# Designing a minibinder for a HicB-like antitoxin

The target was the HicB-like antitoxin of toxin-antitoxin system domain-containing protein, from Bacteria candidate phyla.

Target sequence: MPVKRTYVILSYFAVFDPIPTGGYNVTFPDFPGCVTFGRNFEDAKKKAKEVLGLWLEELRLTKEQIPQGSRRPIIDEVQVLVSQR

Starting binder sequence: SEREEFVAALERVLDEADGLSVEELVARIDAVFARYPDVGPDYRAPAERQKDYLAGKGRRRLVKFFRAILR

Every structure and binding effect described here was predicted by computation, not measured.

## The middle of the interface and its acidic edge

Round 1 made the substitution Pro46Ala in helix 3 of the binder, and the model judged the variant less likely to bind. Proline had rested against the target's Asn25 and Val35, whereas with alanine no reliable placement of the binder emerged. The ring may have supplied packing that the starting interface needed, and Pro46 stayed.

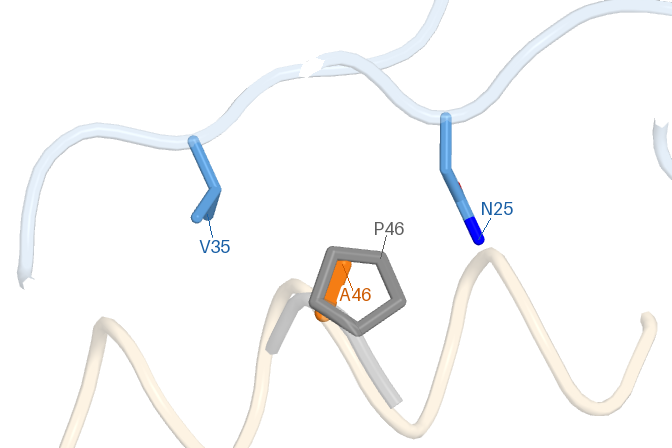
Pro46Ala, with the old side chain in gray, the new one in orange and target residues Asn25 and Val35 in blue. Dashes in these pictures mark polar contacts in a single prediction; the description keeps to bonds found in a majority of the models.

In round 2, Gln50Leu, a turn further along, made binding more likely by the model. Glutamine had hydrogen-bonded to the backbone of target Gly33 and touched Val35; leucine kept only the Val35 contact. Elsewhere, binder Phe65 gained contact with target Val51, and binder Tyr53 lost contact with target Trp55. A nonpolar partner for valine apparently outweighed the hydrogen bond, and this became the best design so far.

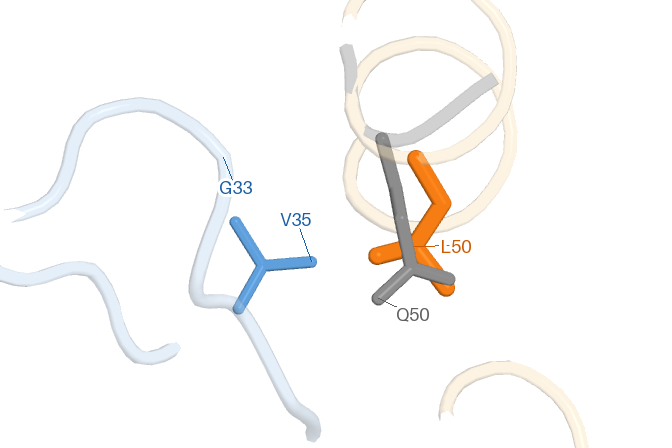
Gln50Leu beside target Gly33 and Val35.

Round 3 tried Arg61Val in helix 4, which lowered the predicted likelihood of binding. Arginine had formed salt bridges with the target's Glu58 and Glu64. Valine still touched Glu58 but had no charge to offer, and binder Phe65 lost its own contact with Glu58. A new bridge from binder Lys57 to Glu64 seemed not to compensate, and Arg61 was kept.

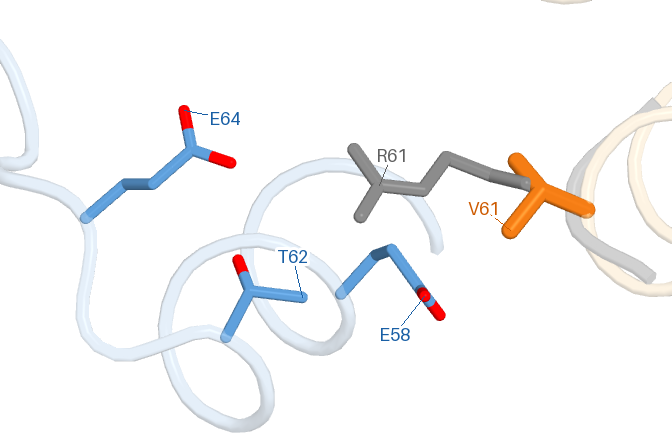
Arg61Val with target Glu58, Thr62 and Glu64.

With Leu50Ala in round 4, the model found the design far less likely to bind. Leucine had covered target Val35, and the alanine variant had no dependable binding position. A methyl group was probably too short to fill that space, so leucine remained.

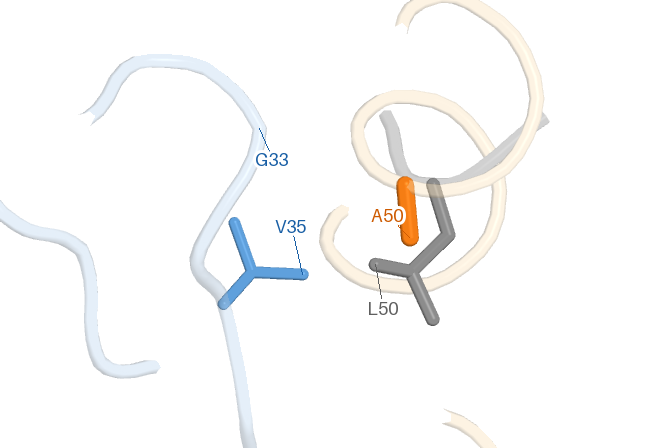
Leu50Ala near target Gly33 and Val35.

Round 5 combined Glu24Asp in helix 2, Tyr53Val in helix 3 and Arg71Gln at the binder's C-terminus. Predicted binding became much less likely, and the set was dropped. Tyr53 had lain against target Pro32 and Gly33, Arg71 had made a backbone hydrogen bond with target Lys47, and Glu24 had no lasting contact. The variant could not be placed with confidence. Loss of the aromatic ring was a plausible cause, though it was not tested alone.

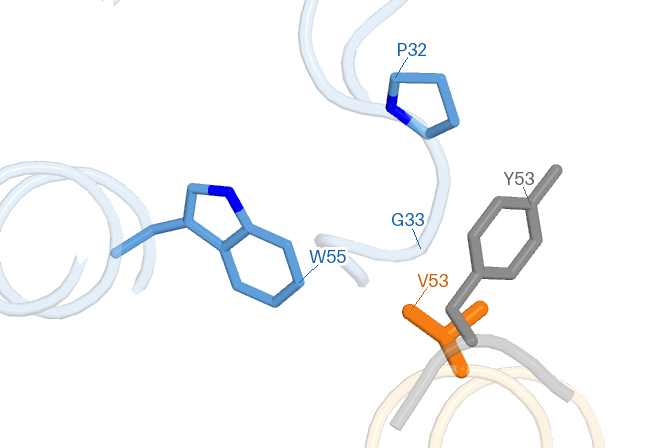
Tyr53Val with target Pro32, Gly33 and Trp55.

## The target's strands and the binder's supporting helices

Round 6 introduced Ala45Arg and Arg49Glu in helix 3, with Arg59Pro in helix 4. By the model, this design was more likely to bind, and all three were carried forward. Ala45 had only grazed target Asn25, while arginine lay against it and reached Asp17 to form a salt bridge. Binder position 49 touched target Val35 before and after, and position 59 made no steady contact. The new charge pair offered the simplest explanation, but the gain belonged to the group.

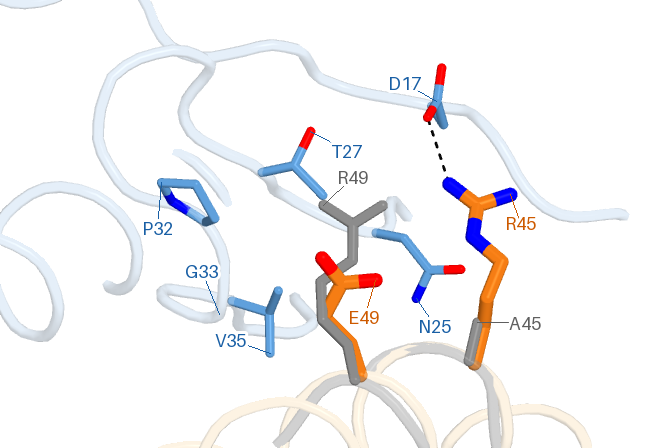
Arg49Glu and Ala45Arg among target Asp17, Asn25, Thr27, Pro32, Gly33 and Val35.

Pro41Ala, early in helix 3, left the modelled likelihood of binding about the same in round 7. Neither residue engaged the target consistently, which may explain the tolerance. Although binder Ile69 picked up a contact with target Thr36, the substitution was not adopted.

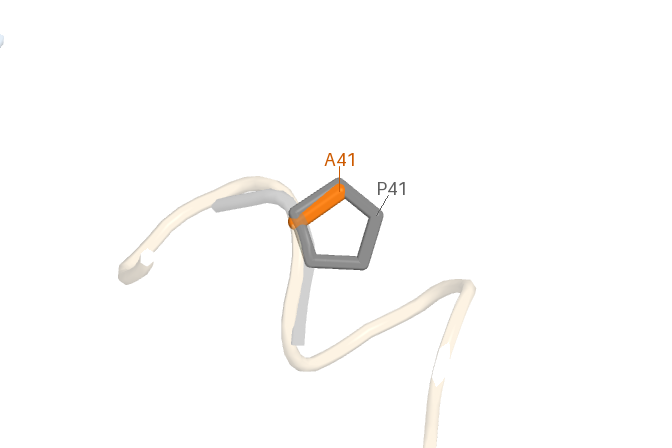
Pro41Ala, with no target residue near enough to draw.

Round 8 tested Tyr43Val in the same helix, and the model rated binding far less likely. Tyrosine had leaned on target Phe37; with valine, the arrangement of the complex was uncertain. A short, branched side chain presumably could not replace the contact between aromatic rings, and valine also suits helices poorly. Tyr43 was retained.

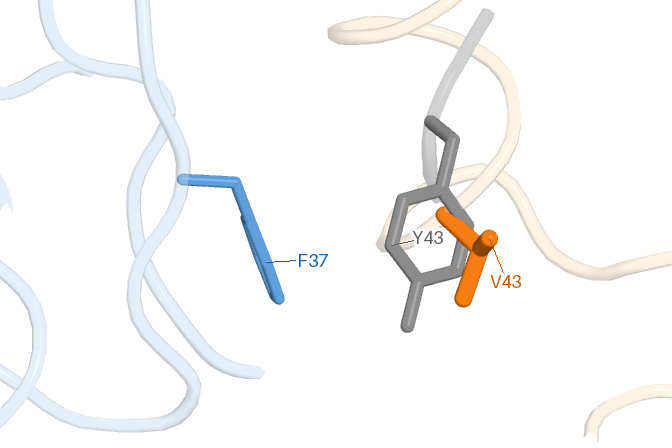
Tyr43Val next to target Phe37.

Round 9 brought together Arg3Ile in helix 1, Leu20Phe in a loop and Phe66Ile in helix 4. The variant was predicted to be much less likely to bind and was discarded. None of the original residues had held a steady target contact, yet the binder no longer docked convincingly. The contacts did not explain this, although the binder's own fold may have been disturbed.

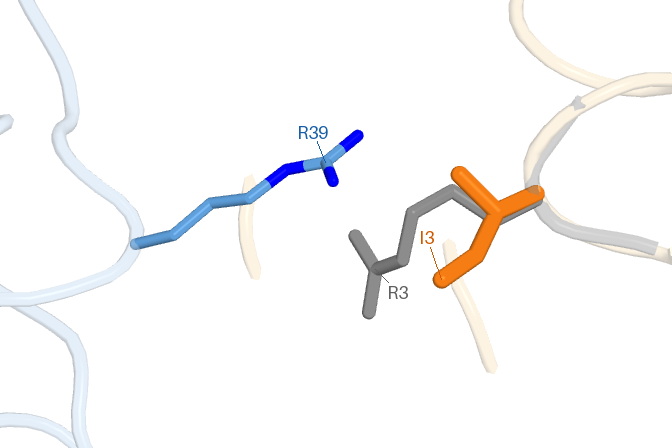
Arg3Ile near target Arg39.

## The target's helical face

In round 10, Arg61Asn made the design far less likely to bind in the model. Arginine had paired with the acidic patch at target Glu58 and Glu64, and asparagine gave no trustworthy complex. Since nonpolar valine and polar asparagine had both fallen short, the position seemed to need length, positive charge or both. Arg61 again stayed.

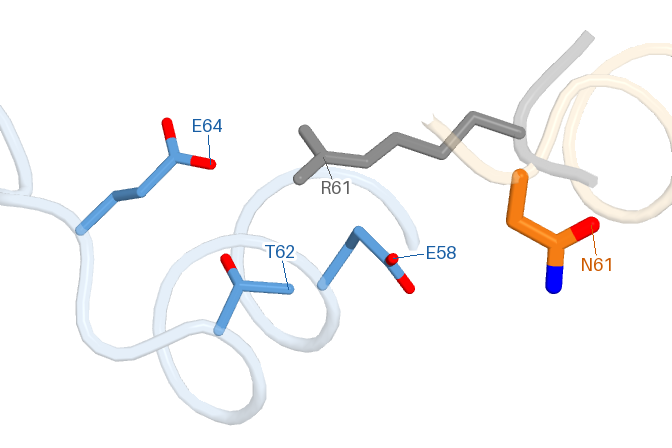
Arg61Asn with target Glu58, Thr62 and Glu64.

Round 11 joined Gly40Ala and Gly56Pro in helix 3 with Ala68Leu in helix 4. The computed likelihood of binding rose, giving a new best design so far. Ala68 had only brushed target Thr36, Lys47, Val51 and Leu54. Leucine settled against Glu50 and Val51 and made a backbone hydrogen bond with Lys47, while binder Arg71 gained a salt bridge to target Glu50. Positions 40 and 56 still had no steady target contact. Fuller packing on the target's helix may have helped, but so might the replacement of flexible glycines.

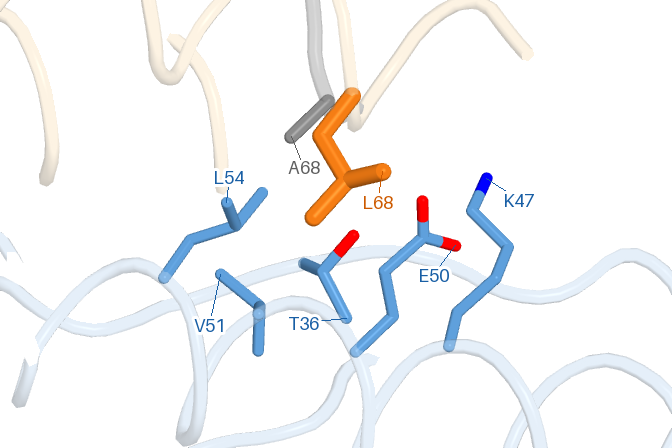
Ala68Leu among target Thr36, Lys47, Glu50, Val51 and Leu54.

## Around the target's Val35 and Phe37

Round 12 repeated Pro46Ala on the best design so far. This time the model found binding more likely, and alanine was kept. Proline had been touching target Val35, whereas alanine only skimmed Asn25, Val35, Thr36 and Phe37, so the contacts did not account for the gain. Perhaps, with Arg45, Leu50 and Leu68 now in place, the ring's packing mattered less than alanine's preference for a helix. The contrast with round 1 showed that a substitution's effect could depend on the surrounding sequence.

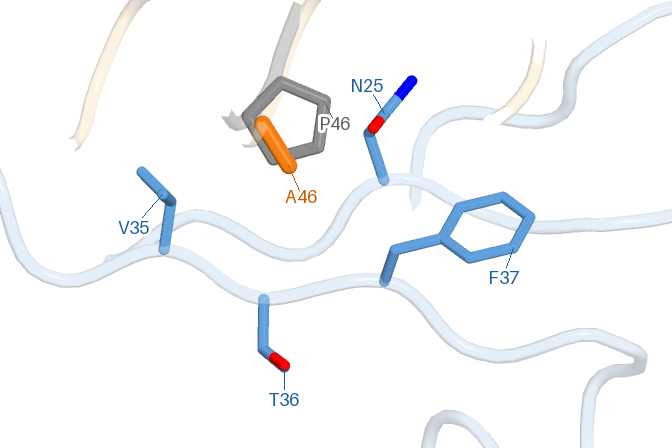
Pro46Ala with target Asn25, Val35, Thr36 and Phe37.

After Asp42Gln in round 13, the design was less likely to bind, by the model. Aspartate, near the start of helix 3, had touched target Ile19 and Thr21 and hydrogen-bonded to Thr21. The longer glutamine lay against target Phe37 instead, apparently a poor exchange, and Asp42 remained.

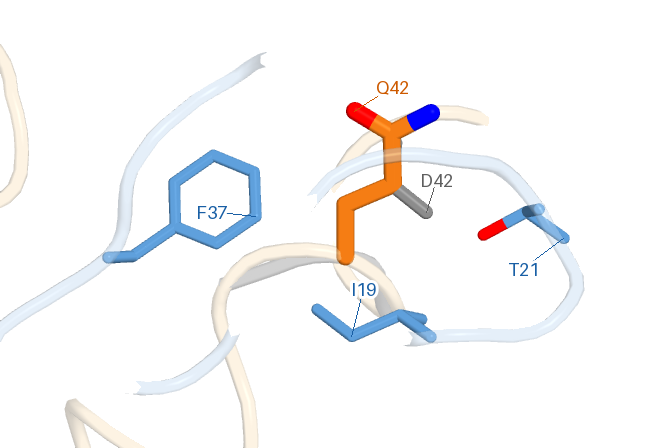
Asp42Gln beside target Ile19, Thr21 and Phe37.

Round 14 made Tyr43Phe, and the predicted likelihood of binding fell sharply. Both rings met target Phe37, so the contacts left the loss unexplained. Together with the valine result, it suggested that tyrosine's hydroxyl mattered and that a ring alone was insufficient. Tyrosine was kept.

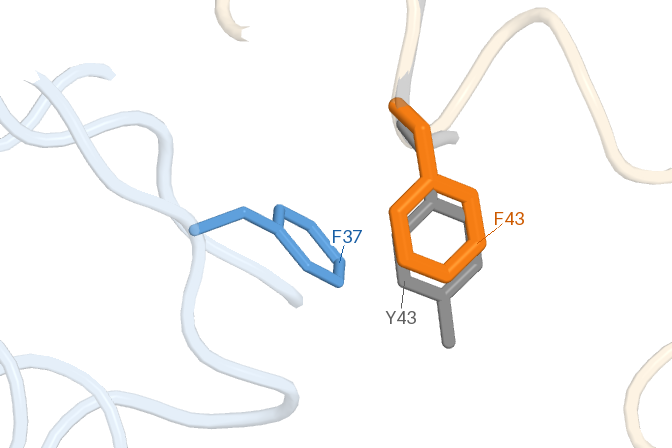
Tyr43Phe next to target Phe37.

## Across the strands and the helical face

Round 15 combined Arg45Asp in helix 3 with Lys64Arg and Leu68Arg in helix 4. The model considered the result far less likely to bind, and it was set aside. Binder Arg45 and Lys64 had bridged to target Asp17 and Glu58 respectively, and Leu68 had nestled against target Glu50, Val51 and Leu54. No credible bound arrangement remained. Aspartate might have repelled Asp17, and Arg68 might have put a charge on a largely nonpolar patch, but these effects were not separated.

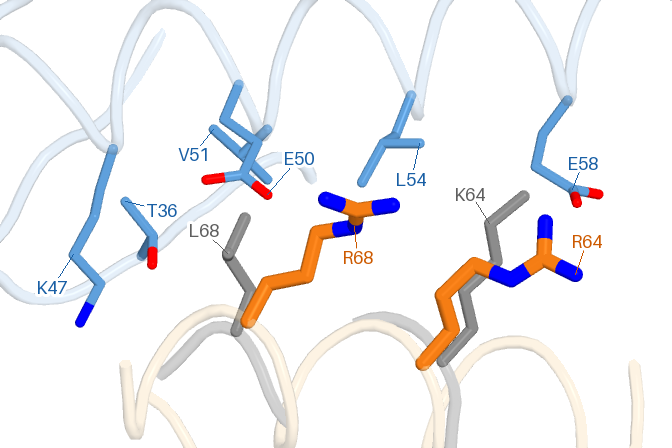
Leu68Arg and Lys64Arg laid onto the earlier design's pose, with target Thr36, Lys47, Glu50, Val51, Leu54 and Glu58.

Leu50Ala returned in round 16 and again made modelled binding much less likely. Without leucine against target Val35, the binder's position was once more unresolved. The intervening substitutions had evidently not made this packing dispensable, and Leu50 stayed.

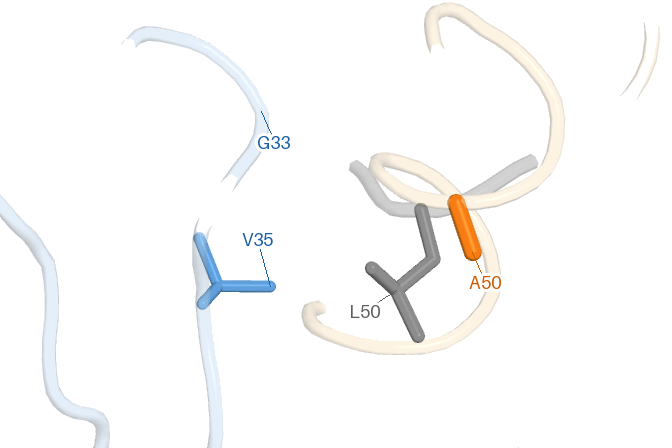
Leu50Ala beside target Gly33 and Val35.

Round 17 tried Ala46Met, Leu68Pro and Arg71Phe, which left the design about as likely to bind, by the model. Methionine reached target Asn25, Thr27, Val35 and Thr36, although binder Arg45 lost contact with Asn25. Pro68 made backbone hydrogen bonds with target Thr36 and Lys47 and still touched Val51, but gave up Glu50 and Leu54. Phe71 lost arginine's salt bridge to Glu50 and its hydrogen bond with Lys47, while binder Ile69 gained contact with Thr36. Gains and losses may have cancelled, and the set was not adopted.

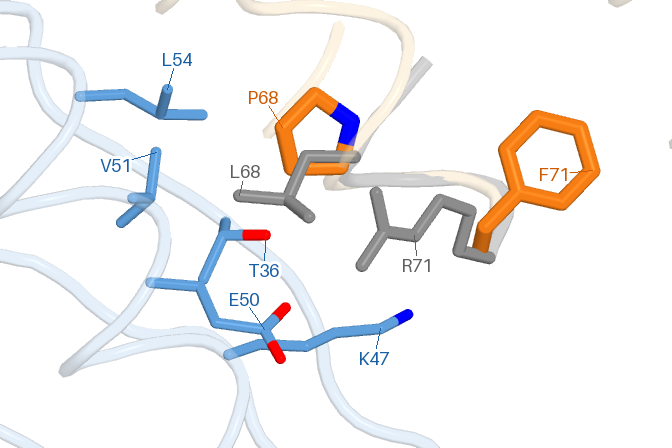
Leu68Pro and Arg71Phe with target Thr36, Lys47, Glu50, Val51 and Leu54.

## The whole interface

The best design overall came from round 12 and was predicted to be far more likely to bind than the starting one. It carried Gly40Ala, Ala45Arg, Pro46Ala, Arg49Glu, Gln50Leu, Gly56Pro, Arg59Pro and Ala68Leu.

Final binder sequence: SEREEFVAALERVLDEADGLSVEELVARIDAVFARYPDVAPDYRRAAEELKDYLAPKGPRRLVKFFRLILR

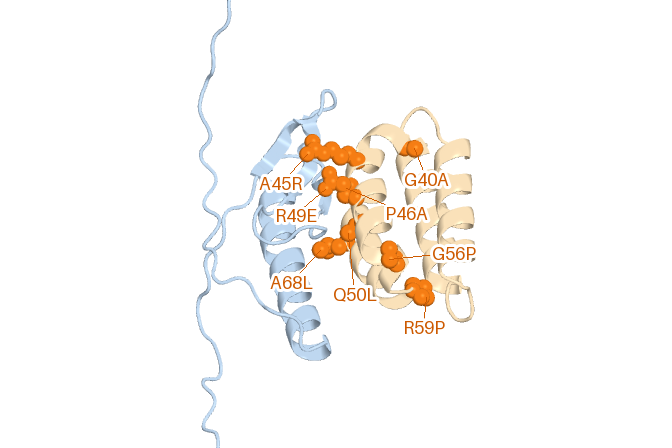
The final complex, with the target in pale blue, the binder in pale orange and side chains that differ from the start as orange spheres.

The predictions favored a nonpolar center built from binder helices 3 and 4. Single substitutions gave the clearest support to leucine at position 50, against target Val35, and to tyrosine specifically at 43, against target Phe37. Binder Tyr53 and Leu54 covered target Trp55, and binder Phe65 and Leu68 covered target Val51 and Leu54, though none of these was tested alone.

Around that center, the model preferred complementary polar side chains: aspartate at 42 for target Thr21, and arginine at 61 for target Glu58 and Glu64. Binder Arg60 and Lys64 also paired with Glu58, while Arg45 and Arg71 met target Asp17 and Glu50. Alanine at 46 was favored only in the later background. The predictions argued against shrinking Leu50, replacing Tyr43 even with phenylalanine, exchanging Asp42 for glutamine, or putting a short, neutral residue at position 61.